This site on the PTS lactose/cellobiose transporter subunit IIA poses a problem of mixed chemistry. Its helices present aromatic and aliphatic side chains beside histidines and acidic groups, so a binder has to cover nonpolar surface while accommodating the polar atoms around it. No binding measurements enter this account, and every structure and effect described is a prediction.

Target sequence: MSFQIITEAGTAKSDAMEALYAAKDGNYDLAKEKMKSANETIGKASHAHFEVIQKEAQGEQLEFKVLFLHAEDQLLTTQTLILLVEELIAVHKKIDSK

Starting minibinder sequence: SSERYTEAMQKVSLILILVRKVLRQTSSPTIRRMAPYAGIEAVEDLKAEVDPDNEETQEMLDIALEILEKML

Predicted structure:
């Protein structure tokens, strides 16, 4: 499950960056589409993360604990990136509306 | 709806990550006890915002509270 979280976080980051580049080009429909994809993908990662934590609380030992810590870091940083990209898209929209 | 569940799950996942990071980074008994309580408060606030009739989401949030309580 750690590899799933890392992969989904990476996919969400890529989609968020594509959304930002679309907004910089004035393509706000594509930016919205890419942000929706990023949020859906990070939702899958969050679900996988919760399942791992729930299993650990039930007594299952995690294999490769360092990999899981890395997966948690990727999930946290990706959610931060998505929030910042949403704000940057809003800034580009405001500049274009002037 | 599943969208409300997913939004709540994202917030719970973040709360759990942050509490776990605090517990890993400090040996202070006071801070180590306070971090799960802060997490519990955050989940309780989230439960208050979620429709009480959204049973799937409320059950997930109750599981999150049980997990945080075990960290005490």

The 72-residue binder meets the target through its helices 1 and 3. Each mutant is compared with the parent sequence, meaning the best design up to that point.

## Mutant 1: Arg20Met

Changing binder arginine 20 to methionine is predicted to diminish binding greatly. In the parent sequence, this helix 1 arginine lies against target Ile53 and forms salt bridges with target Glu56 and Glu72. The mutant yields no reliable bound arrangement, so its contacts cannot be described. Methionine is long but uncharged, and the loss of pairing with the glutamates is a likely cause. Arg20 is retained.

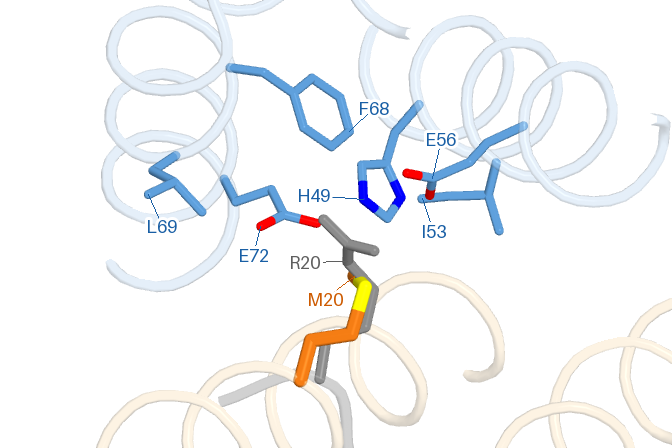
Binder arginine 20 (gray) to methionine (orange), with target His49, Ile53, Glu56, Phe68, Leu69 and Glu72 in blue. The close-ups each come from a single predicted structure, whose polar contacts are dashed; the text goes by what most predictions agree on, which may be fewer bonds.

## Mutant 2: Glu7Asn

With binder glutamate 7 changed to asparagine, predicted binding is essentially unchanged. Neither side chain at this helix 1 position touches the target consistently. Binder Arg20 gains packing against target Glu72, without evident benefit, and the change is not kept.

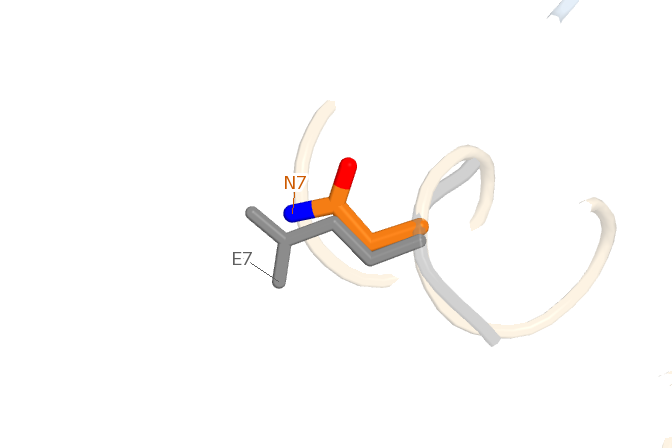
Binder glutamate 7 to asparagine, with no target residue near enough to draw.

## Mutant 3: Leu16Met

The change of binder leucine 16 to methionine leaves computed binding about level. Leucine rests on target Phe50 and Ile53 from helix 1, whereas methionine keeps only the Ile53 contact. A flexible nonpolar side chain appears to be an adequate substitute, perhaps because other binder residues also cover Phe50. Leu16 stays.

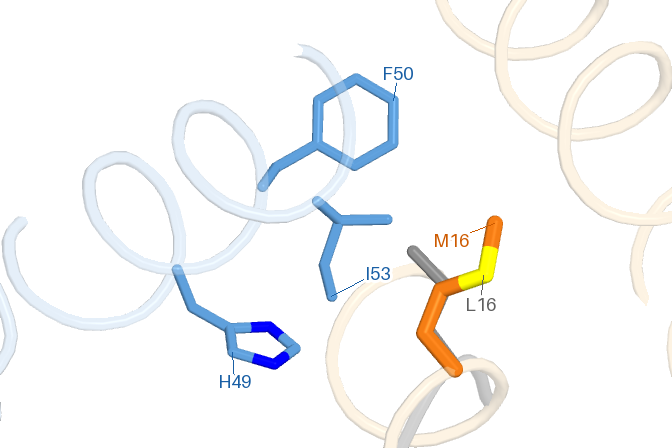
Binder leucine 16 to methionine, beside target His49, Phe50 and Ile53.

## Mutant 4: Glu7Ser

Changing binder glutamate 7 to serine has little effect on expected affinity. The small hydroxyl side chain, like the glutamate, has no stable target partner, which suggests that neither length nor negative charge matters much here. The parent sequence stands.

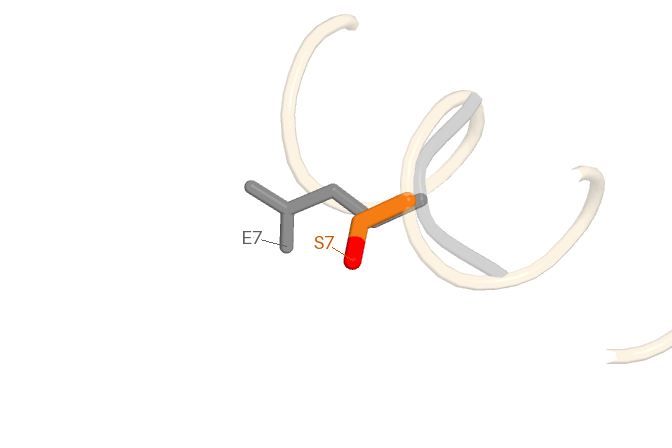
Binder glutamate 7 to serine, with no target residue in drawing range.

## Mutant 5: Met9Ile

Changing binder methionine 9 to isoleucine is predicted to boost binding. Both residues pack from helix 1 against target Ser46, His47 and Phe50, but in the mutant binder Tyr5 also forms a hydrogen bond to target His47. The branched, less flexible isoleucine may fit this surface more snugly and help position the neighboring helical turn. This mutant becomes the parent sequence.

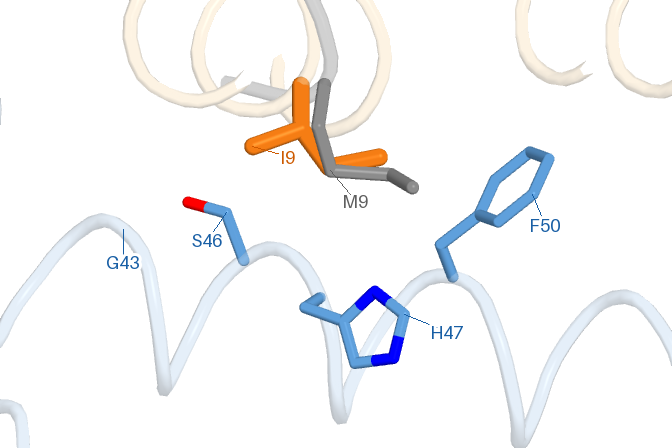
Binder methionine 9 to isoleucine, beside target Gly43, Ser46, His47 and Phe50.

## Mutant 6: Ile9Ala

When binder isoleucine 9 is changed to alanine, computed binding goes down sharply. Alanine only grazes target Ser46 and His47 and no longer reaches Phe50. New packing appears nearby, with binder Tyr5 on target His47, binder Thr6 on target Gly43 and binder Ser13 on target His49, but it does not compensate. A methyl group is probably too small to cover this patch, and Ile9 remains.

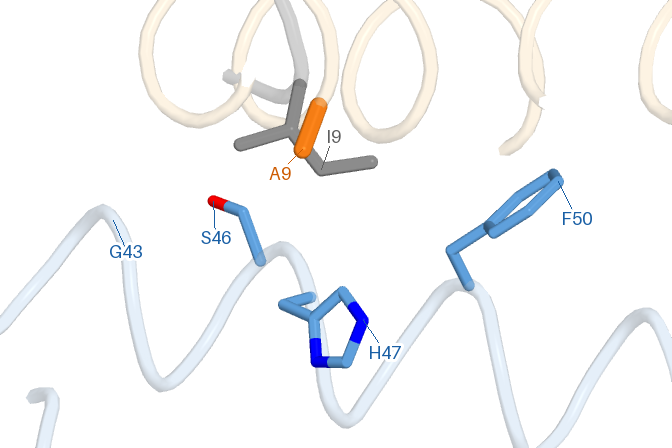
Binder isoleucine 9 to alanine, beside target Gly43, Ser46, His47 and Phe50.

## Mutant 7: Glu7Asn

Binder glutamate 7 to asparagine, now alongside Ile9, leaves predicted binding much as it was. Position 7 again makes no lasting target contact with either residue, so the glutamate is kept.

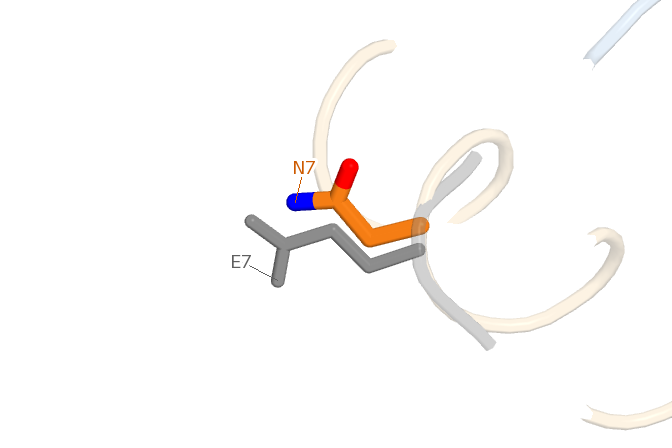
Binder glutamate 7 to asparagine, with no target residue close enough to show.

## Mutant 8: Glu55His

Expected affinity holds steady when binder glutamate 55 is changed to histidine. This helix 3 position does not engage the target with a carboxylate or with an imidazole ring. The change is not carried forward.

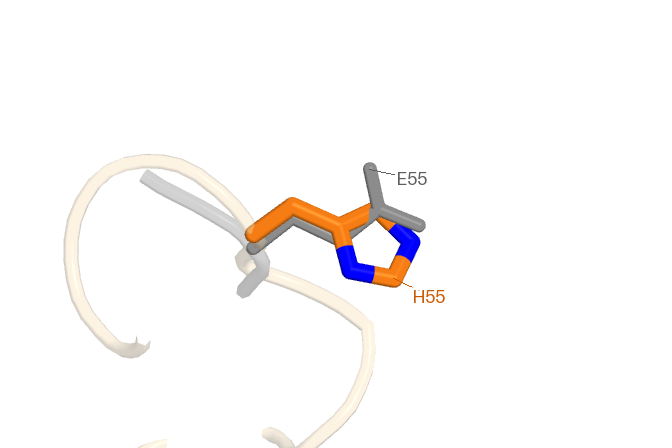
Binder glutamate 55 to histidine, with no target residue near enough to draw.

## Mutant 9: Ser13Tyr

Changing binder serine 13 to tyrosine gives a much poorer predicted binder. The helix 1 serine sits against target Ser46 and hydrogen bonds to target His49. Tyrosine gives up that bond, instead packing on target Ser46, His47 and Phe50 and hydrogen bonding to His47. Binder Tyr5 loses its own bond to His47, and binder Ile9 loses contact with Ser46 and His47.

The large ring thus appears to displace its neighbors from surface they already use. Gains further along the interface do not offset this: binder Arg20 packs on target Glu72, binder Arg24 forms a salt bridge with target Asp73, and binder Lys70 packs on target Ala57. Ser13 is retained.

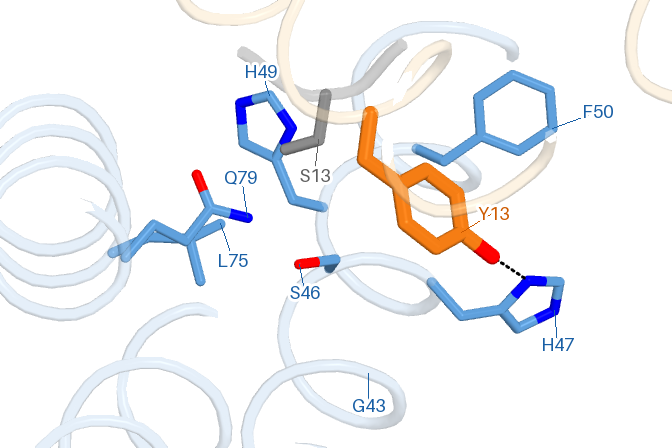
Binder serine 13 to tyrosine, among target Gly43, Ser46, His47, His49, Phe50, Leu75 and Gln79.

## Mutant 10: Met34Ser

The change of binder methionine 34 to serine is expected to enhance affinity. Position 34 lies in helix 2, and neither residue makes persistent contact with the target, so the contacts do not explain the gain. An indirect effect on the binder's fold is possible but unproven. The parent sequence now carries Ile9 and Ser34.

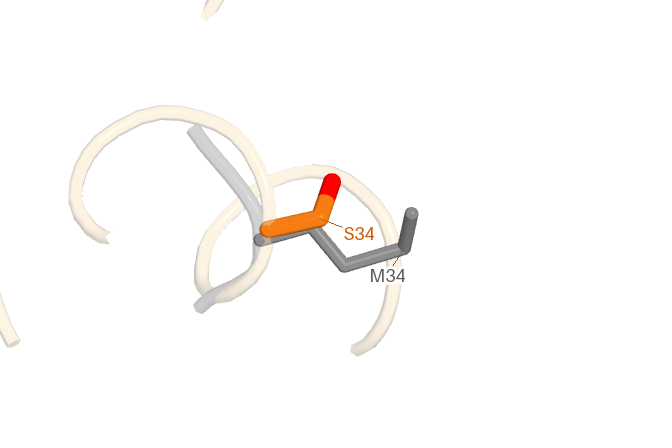
Binder methionine 34 to serine, with no target residue in drawing range.

## Mutant 11: Ile63Thr

Predicted binding is about the same after binder isoleucine 63 is changed to threonine. Both side chains reach from helix 3 to target Phe50 and Gln54. Threonine is smaller and more polar but shares isoleucine's branched shape, which may be enough to preserve the packing. Ile63 stays.

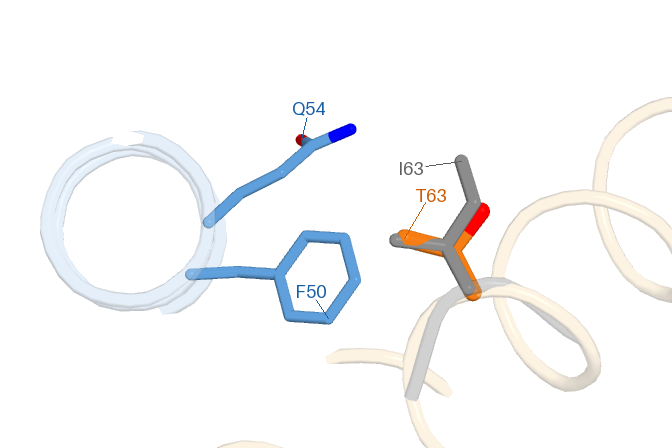
Binder isoleucine 63 to threonine, beside target Phe50 and Gln54.

## Mutant 12: Glu44Lys

Changing binder glutamate 44 to lysine hardly moves computed binding. The charge is reversed, but this helix 2 position has no regular target contact in either form, which probably accounts for the tolerance. The change is set aside.

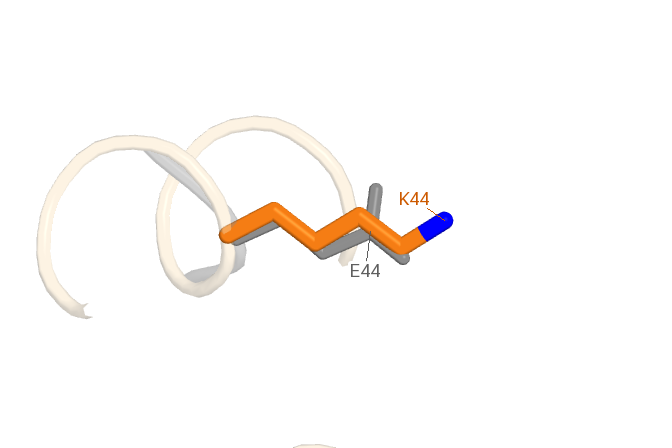
Binder glutamate 44 to lysine, with no target residue close enough to show.

## Mutant 13: Leu46Ile

Binder leucine 46 to isoleucine yields a comparable predicted binder. The change moves a branch point in a nonpolar helix 2 side chain, and neither isomer engages the target. Leu46 is kept.

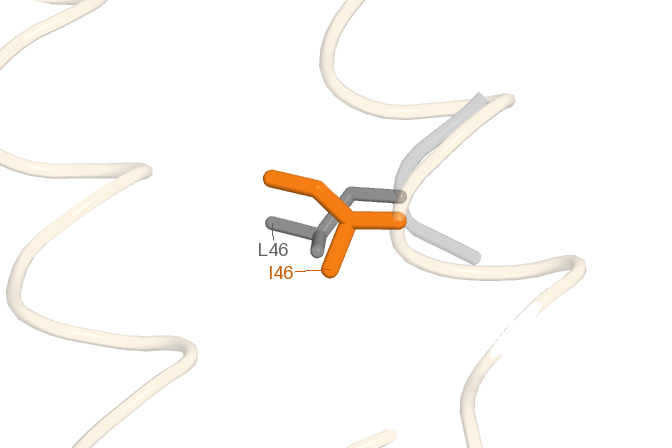
Binder leucine 46 to isoleucine, with no target residue near enough to draw.

## Mutant 14: Arg20Leu

Changing binder arginine 20 to leucine is expected to reduce affinity severely. Leucine makes only marginal contact with target Ile53 and Glu72, and the salt bridges to target Glu56 and Glu72 disappear. Together with the methionine result, this suggests that nonpolar bulk cannot stand in for a positive charge between these carboxylates. Arg20 remains.

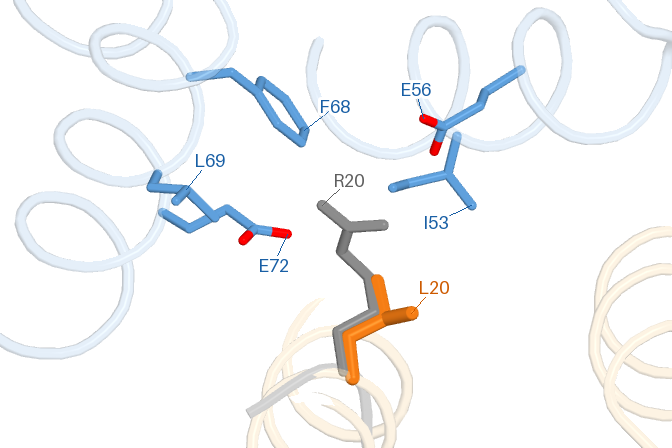
Binder arginine 20 to leucine, beside target Ile53, Glu56, Phe68, Leu69 and Glu72.

## Mutant 15: Arg20Lys

With binder arginine 20 changed to lysine, predicted binding is reduced. Lysine preserves the packing on target Ile53 and the salt bridges with target Glu56 and Glu72, consistent with a milder loss than for the uncharged replacements. The contacts alone do not explain the remaining deficit. Arginine's longer reach and broad guanidinium group may span the glutamates better than a single ammonium group does. The parent sequence is unchanged.

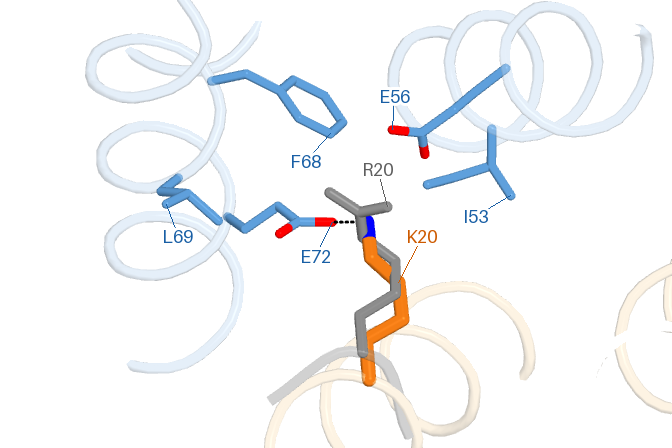
Binder arginine 20 to lysine, beside target Ile53, Glu56, Phe68, Leu69 and Glu72.

## Mutant 16: Asn54Asp

Changing binder asparagine 54 to aspartate makes no appreciable difference to expected affinity. The change adds a negative charge to a loop that has no sustained target contact at this position, before or after. It is not adopted.

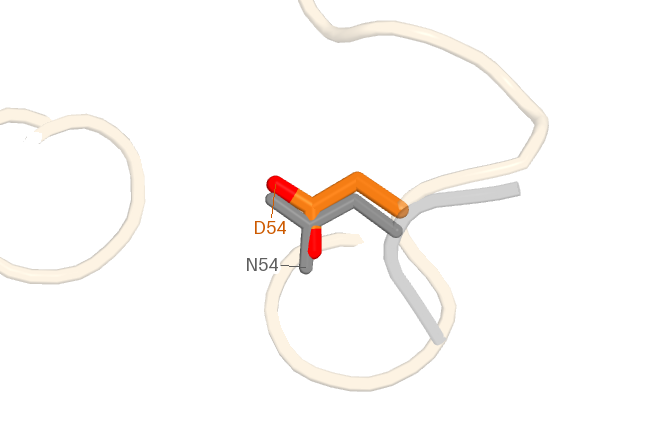
Binder asparagine 54 to aspartate, with no target residue in drawing range.

## Mutant 17: Asp45Ala

Computed binding stays level when binder aspartate 45 is changed to alanine. Alanine generally favors helices, but neither residue at this helix 2 position has a consistent target partner, and no benefit emerges. Asp45 is retained.

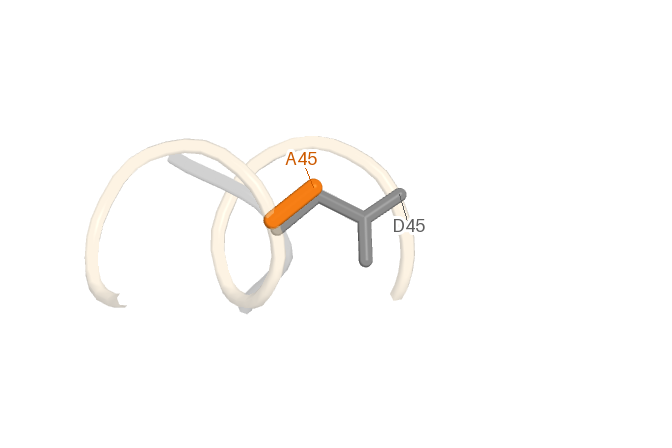
Binder aspartate 45 to alanine, with no target residue close enough to show.

## Mutant 18: Ile9Met

Changing binder isoleucine 9 back to methionine is predicted to diminish binding. Methionine still covers target Ser46, His47 and Phe50, but binder Tyr5 loses its hydrogen bond to target His47 and binder Gln10 loses its packing on target Ile42. The preference for isoleucine therefore holds with Ser34 present, and may partly reflect how it seats the surrounding residues. Ile9 is kept.

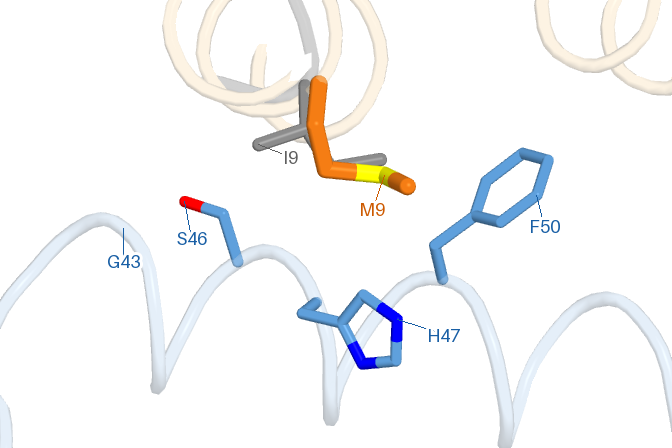
Binder isoleucine 9 to methionine, beside target Gly43, Ser46, His47 and Phe50.

## Mutant 19: Asp62Ser

After binder aspartate 62 is changed to serine, predicted binding is effectively unchanged. Although it adjoins the interface residue Ile63 in helix 3, position 62 forms no stable target contact with either side chain. The parent sequence stands.

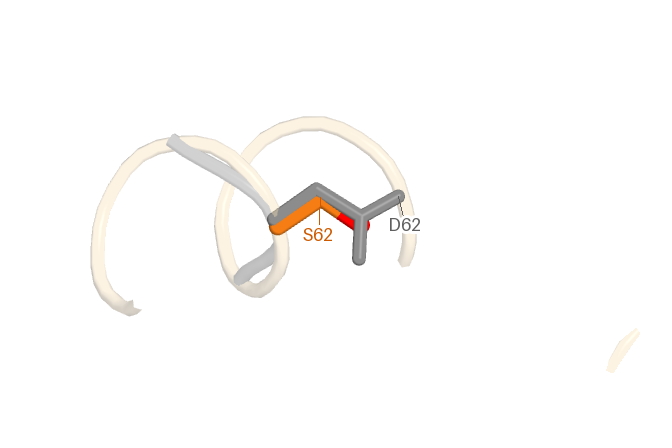
Binder aspartate 62 to serine, with no target residue near enough to draw.

## The resulting design

The best design carries methionine 9 to isoleucine and methionine 34 to serine. It is a far better predicted binder than the starting sequence, and its interface is modelled with confidence.

Final sequence: SSERYTEAIQKVSLILILVRKVLRQTSSPTIRRSAPYAGIEAVEDLKAEVDPDNEETQEMLDIALEILEKML

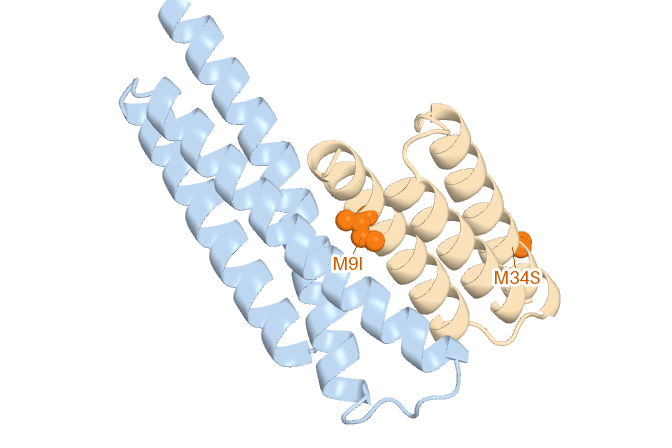
The whole final complex, with the target in pale blue, the binder in pale orange and the side chains that differ from the start as orange spheres.

## What the predictions favor

The predictions favor nonpolar coverage of target Phe50 and Ile53. Binder Ile9, Val12 and Leu16 in helix 1 and Met60, Ile63, Ala64 and Ile67 in helix 3 gather around Phe50, with Leu16 and Ile67 also reaching Ile53. Position 9 does best with branched, medium-sized isoleucine, less well with methionine and far less well with alanine. Methionine at 16 and threonine at 63 are tolerated. Position 13 favors small, polar serine, which bonds to target His49 and leaves room for binder Ile9 and Tyr5 at target His47.

At the acidic patch, the predictions favor arginine at binder position 20, paired with target Glu56 and Glu72, with lysine a weaker substitute. Binder Lys21 and Arg24 add salt bridges to target Asp73 and Glu72, and binder Ile17 and Leu18 cover target Leu75 and Leu76, although these positions are not varied here.

Away from the interface, serine is favored over methionine at binder position 34 for reasons that remain unclear, while the changes tried at 7, 44, 45, 46, 54, 55 and 62 are neutral. The changes most strongly disfavored are a nonpolar residue at 20, a very small one at 9 and a bulky aromatic ring at 13.